Student: The target is the Effector-associated domain-containing protein from Brasilonema: MWGITGSQSSAQQKPTELWFNGDRLQQFHKALLSAFPTTAKLKQMVRFKLDENLEAIAGGANHSEVVSNLIEWADAEGRLEELLTAARKDNPGNPALKRFDEQMRGG

The starting minibinder is: SEREIVDRIFRAAEREVRRRLDRAIRFIRRHAKPSRRAEQERIARRFAEGFRRRLEELRRAGFSPEEARYQARVTLRLLRKFFGRLEEYIRRN

Computed backbone of the complex, before any changes:
Amino acid sequence: MWGITGSQSSAQQKPTELWFNGDRLQQFHKALLSAFPTTAKLKQMVRFKLDENLEAIAGGANHSEVVSNLIEWADAEGRLEELLTAARKDNPGNPALKRFDEQMRGG
Amino acid sequence: SEREIVDRIFRAAEREVRRRLDRAIRFIRRHAKPSRRAEQERIARRFAEGFRRRLEELRRAGFSPEEARYQARVTLRLLRKFFGRLEEYIRRN
């Protein structure tokens, strides 16, 4: 969880709504949990679609934390859209991912 | 000038990114299995490259010195979090 508290910046150059803000990151987290309900399924997607080692980049104490850490990793690397695309390709029928993807595209 | 102060703040943060990467590479070479070493070094270098780019974006954002110090501090905290997770993974595997 990251908060924007107490900042007094006259240059409020925050990411636009096309970038992942806090609400959208929560929605993405829920969508990924829906589409990949176990760490094993998530690890498989990350290996096959992103060629990444989930445990190395996003290790955590439980599955929900692993998903949060994966999103954080993708955000820091500027690969959030790539992660969404990879997840959609791996589980194209998941309704939560589909809805989230449509919302990010401007709906 | 405030511009010079801001530049100095972010240059110091970039040096810290480099130092953390160097530490991580030494840790990987000492502790990682030979078969995993190249992958883990690649991950570490990509972490560092990403944080360097973030610092450059922040440097150009037009922050005051006070705002710049805050942003650099937050970025370096995240840097340490990522490298800490990687090192923990290596200790376990």

Tutor: Every structure and every effect on binding here is a computed prediction, not a measurement.

Student: Does the binder edit F82Y favour or disfavour binding?

Tutor: It is predicted to disfavour it strongly. Phe82, on the binder's third helix, rests against the target's Glu72, Trp73 and Ala76. With tyrosine, no reliable complex emerges. The added hydroxyl may be hard to bury against that largely nonpolar patch. The starting design remains our reference.

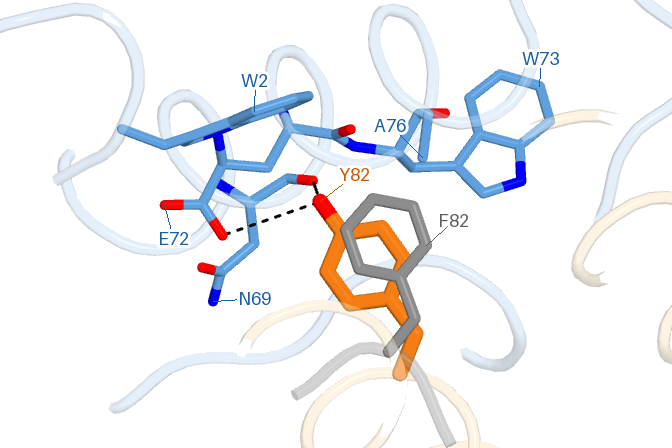
F82Y near the target's Glu72, Trp73 and Ala76, with the old side chain gray, the new one orange and target residues blue. Dashes in these pictures mark polar contacts in a single prediction; the text counts only contacts that most of the models share.

Student: Up, down or flat: binding after F47Y?

Tutor: Down, in the prediction. Phe47, on the binder's second helix, lies against the target's Ile57, and the mutant's placement is uncertain. An isoleucine side chain offers a hydroxyl no hydrogen bond partner, which could explain the loss.

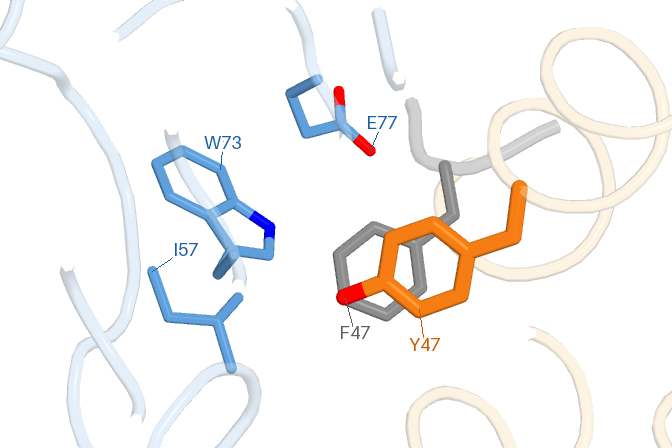
F47Y with the target's Ile57, Trp73 and Glu77.

Student: Is the F82V mutant going to bind worse?

Tutor: Yes, it is expected to be far worse, with no dependable binding arrangement. Valine is nonpolar, but it may be too short to reach the target's Trp73 as Phe82 does, and its early branch suits helices poorly.

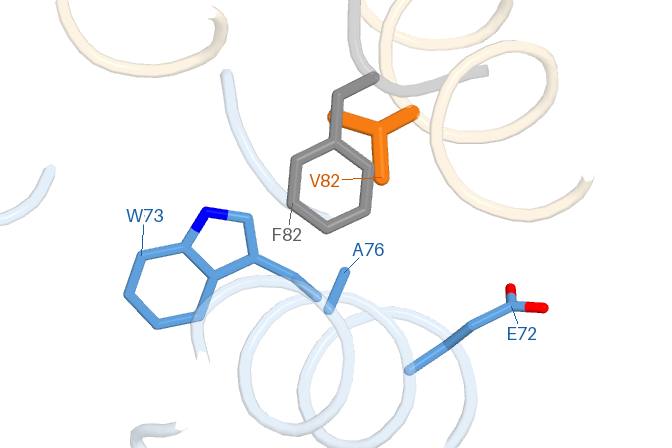
F82V with the target's Glu72, Trp73 and Ala76.

Student: How does R46W bear on binding?

Tutor: The prediction disfavours it heavily. Arg46, on the binder's second helix, forms a salt bridge with the target's Glu52, though it also sits near the positive Arg79. Tryptophan cannot keep that bridge, and the mutant finds no convincing position. The attraction apparently matters more than the repulsion.

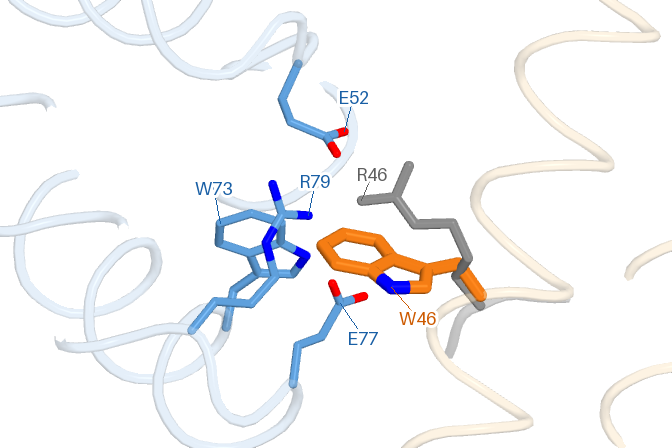
R46W laid onto the earlier design's pose, by the target's Glu52 and Arg79.

Student: Is binding up, down or flat with F82Y+Y89F?

Tutor: Predicted far down. The binder's Tyr89, on the third helix, hydrogen bonds to the target's Asn53 and leans on Glu55 and Ala56. Phenylalanine lacks the hydroxyl for that bond, and the complex becomes uncertain. But F82Y does comparable harm alone, so Y89F cannot be judged separately.

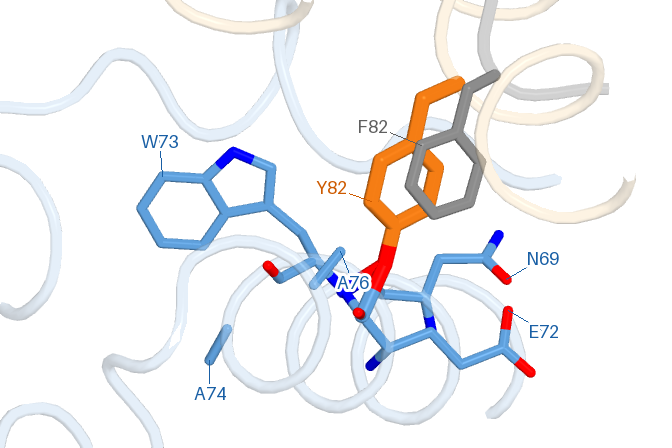
F82Y in the double mutant, near the target's Glu72, Trp73 and Ala76.

Student: Will R46M+F47W bind worse?

Tutor: Yes, much worse as modelled, and without a trustworthy pose. Methionine removes the charge that pairs with the target's Glu52, while tryptophan brings a larger ring to the spot beside Ile57. Either could be responsible.

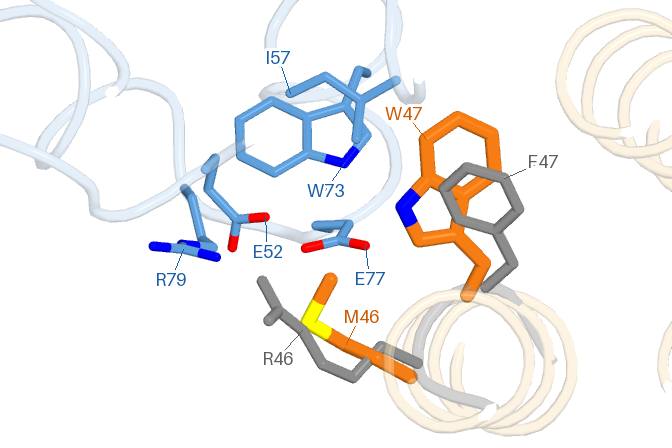
R46M+F47W laid onto the earlier design's pose, near the target's Glu52, Ile57 and Trp73.

Student: Does F47M+R73A help or hinder binding?

Tutor: It is predicted to help, and this mutant becomes the reference. Met47 only grazes the target's Ala56, Ile57 and Glu77, while binder position 73, on the third helix, has no lasting target contact before or after. The binder shifts: its Ile43 meets the target's Asn53 and Ala56, and its Arg42 pairs with Asp51. Binder Glu39 loses its bridge to target Arg47, and binder Phe82 leaves Ala76. Flexible methionine may allow this reseating, but neither edit can be credited alone.

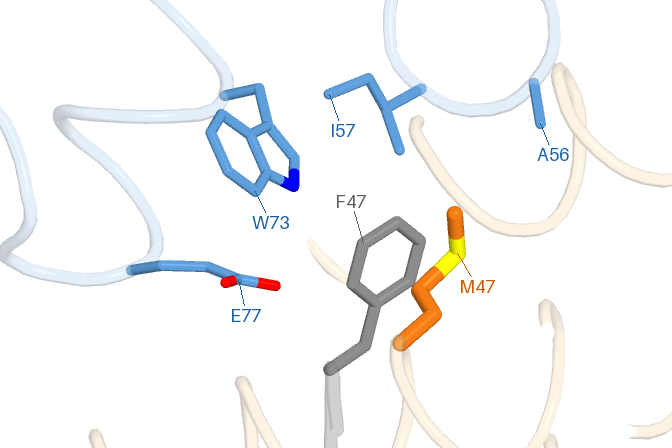
F47M with the target's Ala56, Ile57, Trp73 and Glu77.

Student: Which way does binding go after R46A?

Tutor: Sharply down, by the prediction. In the new reference, the binder's Arg46 bridges to the target's Glu52 and hydrogen bonds to the backbone of Asp51. Alanine can do neither, and no clear pose remains. Since small and large replacements both fare badly, the missing charged group is a likelier cause than crowding.

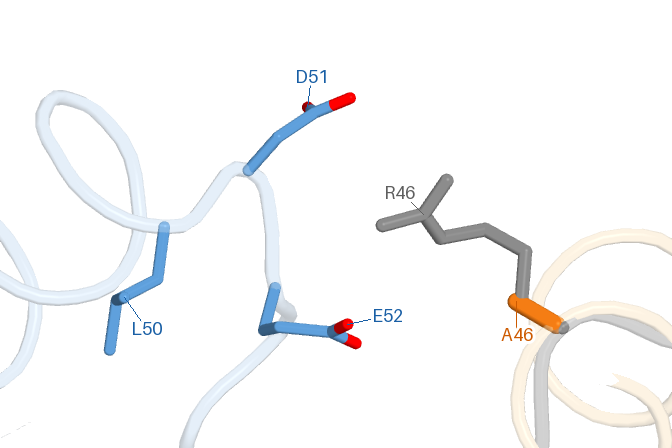
R46A laid onto the earlier design's pose, by the target's Leu50, Asp51 and Glu52.

Student: Should G50W+Y89N bind worse?

Tutor: Yes, far worse in the prediction, with no settled placement. Gly50, on the binder's second helix, just brushes the target's Glu77, so tryptophan may have no room. Asparagine at 89 also gives up the ring lying on the target's Glu55 and Ala56. The two effects cannot be separated.

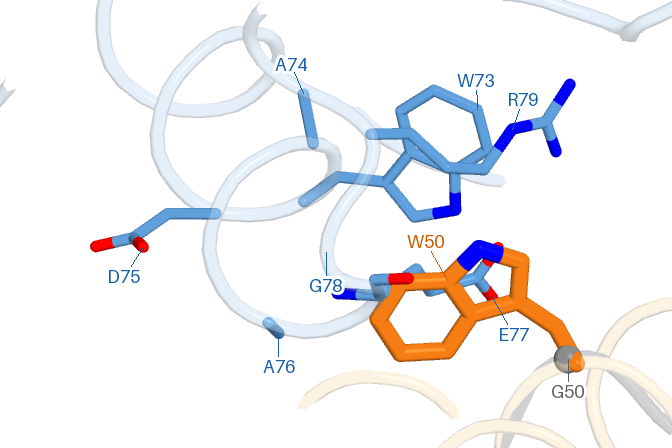
G50W laid onto the earlier design's pose, near the target's Ala76, Glu77 and Gly78.

Student: Is Y89Q favourable or unfavourable for binding?

Tutor: Very unfavourable, as computed, and the binder has no reliable position. Glutamine can hydrogen bond, but it probably cannot reproduce how tyrosine reaches the target's Asn53 while covering Glu55 and Ala56 with a flat ring.

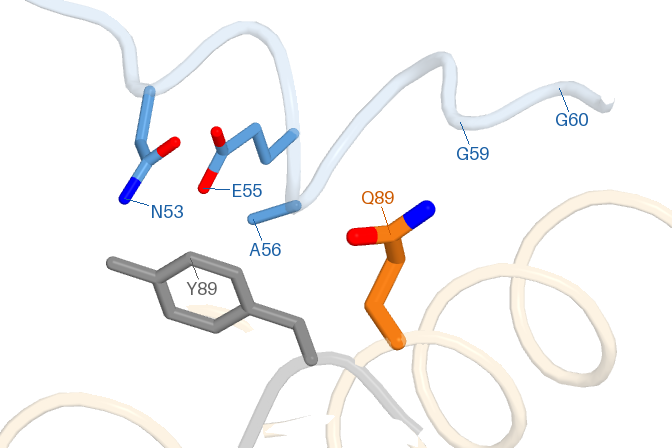
Y89Q with the target's Asn53, Glu55 and Ala56.

Student: Up, down or flat after R54N?

Tutor: Predicted down. Arg54, on the binder's second helix, lies against the target's Gly78. Asparagine instead touches Glu77 and hydrogen bonds to the backbone of Ala76. However, the binder moves, its Arg42 and Arg85 lose their salt bridges to the target's Asp51 and Glu72, and its Phe63 leaves Lys14. The new bond seems not to repay those losses.

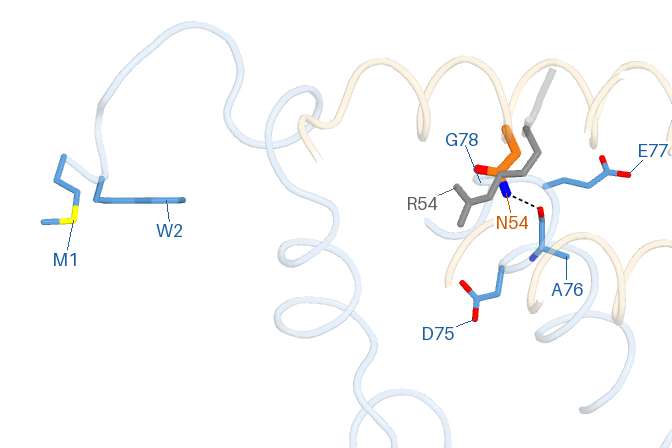
R54N with the target's Ala76, Glu77 and Gly78.

Student: On the current reference, does F82Y bind worse?

Tutor: Yes, the predicted drop is large. The binder's Phe82 now contacts the target's Ile57, Glu72 and Trp73, and tyrosine again leaves no credible complex. A hydroxyl seems unwelcome here in both backgrounds.

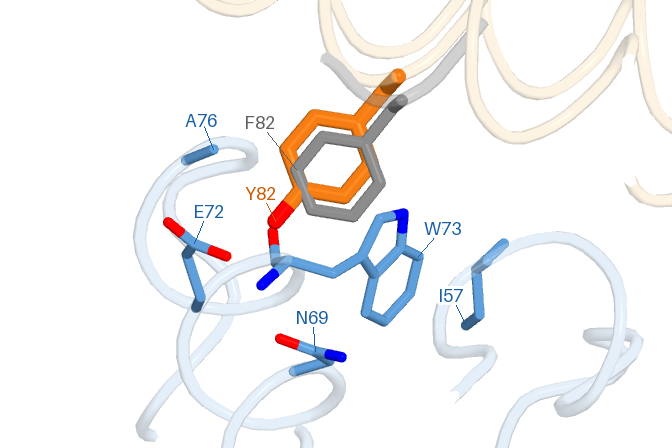
F82Y with the target's Ile57, Glu72 and Trp73.

Student: Does F51I work for or against binding?

Tutor: For it, in the prediction, so it joins the reference. Phe51, on the binder's second helix, skims the target's Ala76 and Glu77, and isoleucine skims only Ala76. The binder shifts, bringing its Met47 onto the target's Trp73 and Ala76 and letting its Arg54 hydrogen bond to the Asp75 backbone. Binder Arg42 loses its bridge to Asp51, and binder Ile43 leaves Asn53 and Ala56. A smaller side chain may let its neighbours sit better.

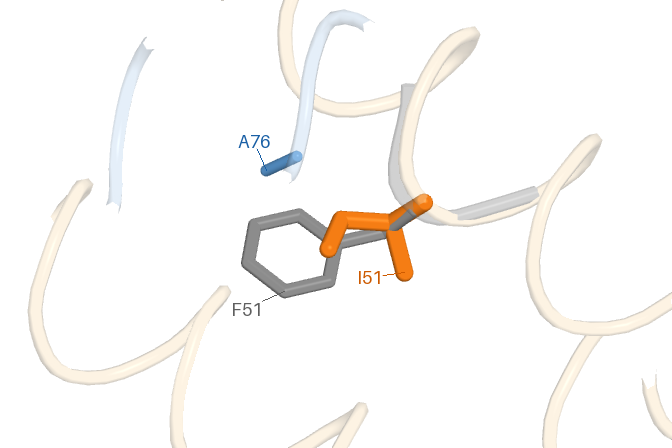
F51I by the target's Ala76, with the old binder laid onto the new pose.

Student: Does binding rise, fall or stay flat with L86Q?

Tutor: It stays about flat, as modelled. Leu86, on the binder's third helix, touches the target's Ala56. Glutamine makes no steady contact and the pose shifts, so that touch looks dispensable. The reference keeps leucine.

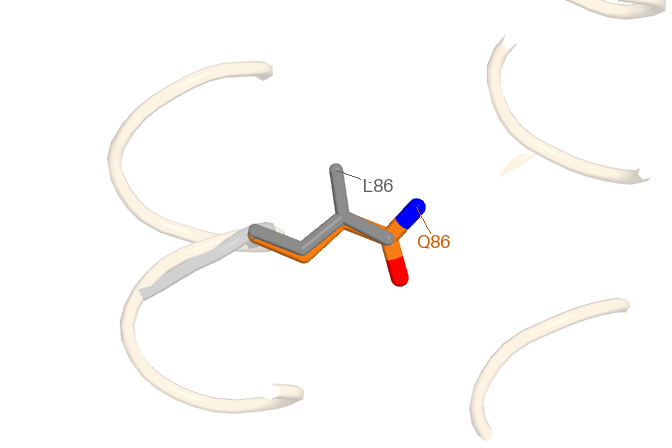
L86Q, with the old binder laid onto the new pose and no target residue close enough to draw.

Student: Is F82L going to bind worse?

Tutor: No, it is predicted to bind far better, and it becomes the reference. The binder's Phe82 contacts the target's Ile57 and Trp73, while leucine keeps only Trp73. As the binder resettles, its Ile43 returns to the target's Ala56, and its Arg46 gains a salt bridge and a backbone hydrogen bond with Asp51. Binder Met47 leaves Trp73 and Ala76, and binder Arg54 loses its bond to the Asp75 backbone. Leucine may simply fit best: longer than valine, less bulky than phenylalanine, and without tyrosine's hydroxyl.

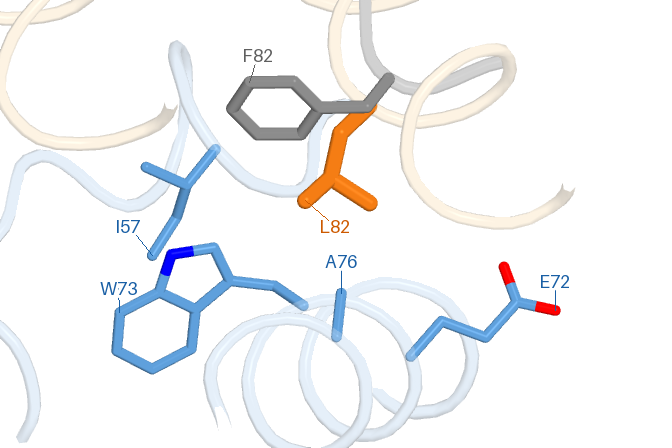
F82L with the target's Ile57, Glu72, Trp73 and Ala76.

Student: Does N93Q favour binding or disfavour it?

Tutor: Neither, by the prediction, so it is not kept. The binder's last residue has no steady target contact in either form. The pose shifts, with the binder's Arg53, Arg54 and Leu86 gaining contacts while its Ile43 and Arg46 lose some. Nothing at the edited position explains that exchange.

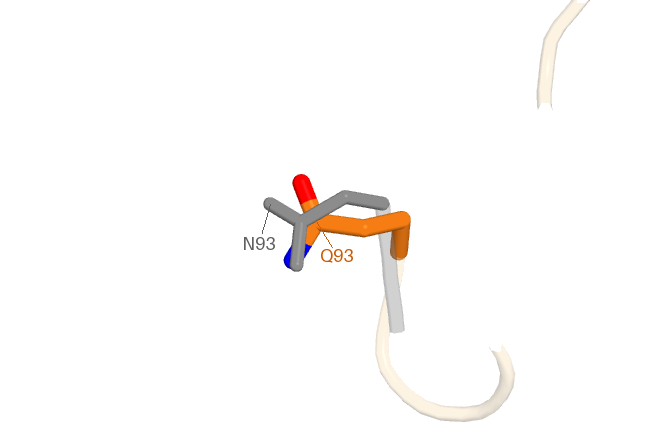
N93Q, with no target residue close enough to draw.

Student: Up, down or flat for I43V+L58A?

Tutor: Down, as computed. Both edits shorten side chains on the binder's second helix. Ile43 rests on the target's Ala56, whereas valine only brushes Ile57. Leu58 rests on the target's Leu18, which alanine no longer holds. The binder shifts, its Arg46 leaving Asp51 and its Ile51 leaving Ala76, although its Arg53 and Arg54 gain polar contacts. Lost nonpolar packing is a plausible cause, but the blame cannot be divided.

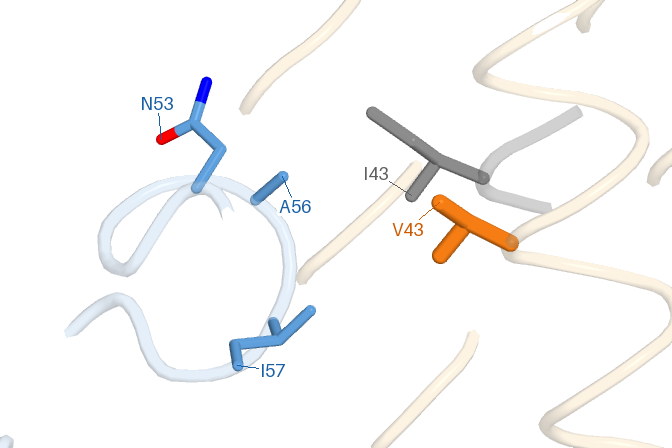
I43V with the target's Asn53, Ala56 and Ile57.

Student: Will the E57D mutant bind worse?

Tutor: No, about equally, in the prediction. Glu57, on the binder's second helix, sits near the target's similarly charged Glu17. The shorter aspartate has no steady contact, yet brings no clear gain, which suggests the repulsion is minor. The reference stands.

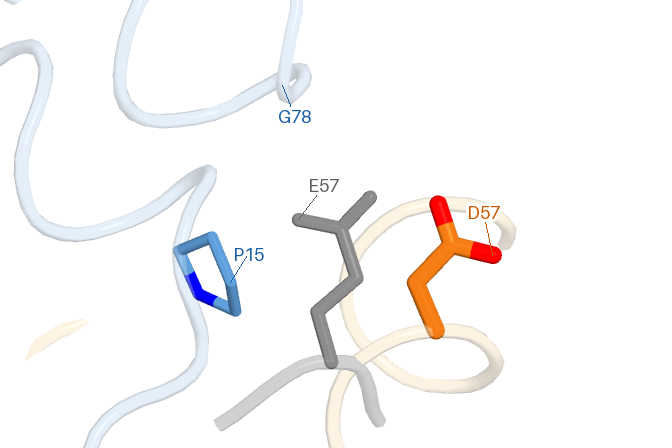
E57D with the target's Pro15 and Gly78.

Student: Which design comes out best overall?

Tutor: The one carrying F47M+R73A+F51I+F82L, which has a confidently modelled interface and is predicted to bind far better than the start: SEREIVDRIFRAAEREVRRRLDRAIRFIRRHAKPSRRAEQERIARRMAEGIRRRLEELRRAGFSPEEARYQAAVTLRLLRKLFGRLEEYIRRN

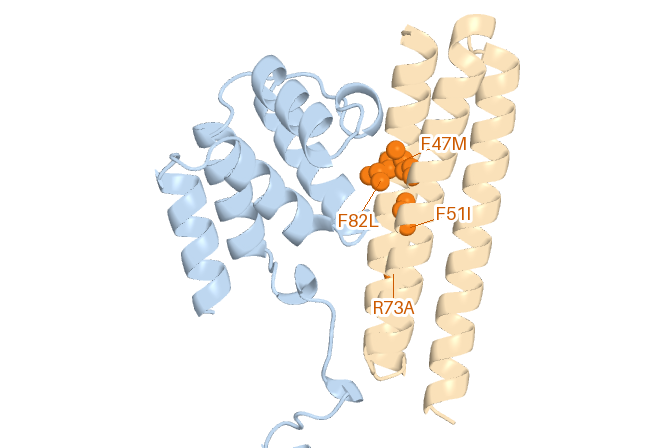
The whole final complex, with the target pale blue, the binder pale orange and side chains that differ from the start as orange spheres.

Student: What does this target want from a binder?

Tutor: The predictions favour a nonpolar centre of moderately sized side chains: binder Leu82 on the target's Trp73, Met47 on Ile57 and Ile51 on Ala76. Binder Ile43 on Ala56 and Leu58 on Leu18 extend that packing, and shortening both is unfavourable.

Around the centre, they favour arginine at binder position 46 for the target's Asp51 and Glu52, arginine at 54 for Glu17 and the stretch from Ala76 to Gly78, and tyrosine at 89 for Asn53, Glu55 and Ala56. The binder's Lys81 and Arg85 also pair with the target's Glu72, though no edit probes them. Binder positions 57, 86 and 93 tolerate the changes tried.

The predictions argue against tyrosine at binder positions 47 and 82, valine at 82, asparagine at 54, glutamine at 89 and any loss of the charge at 46.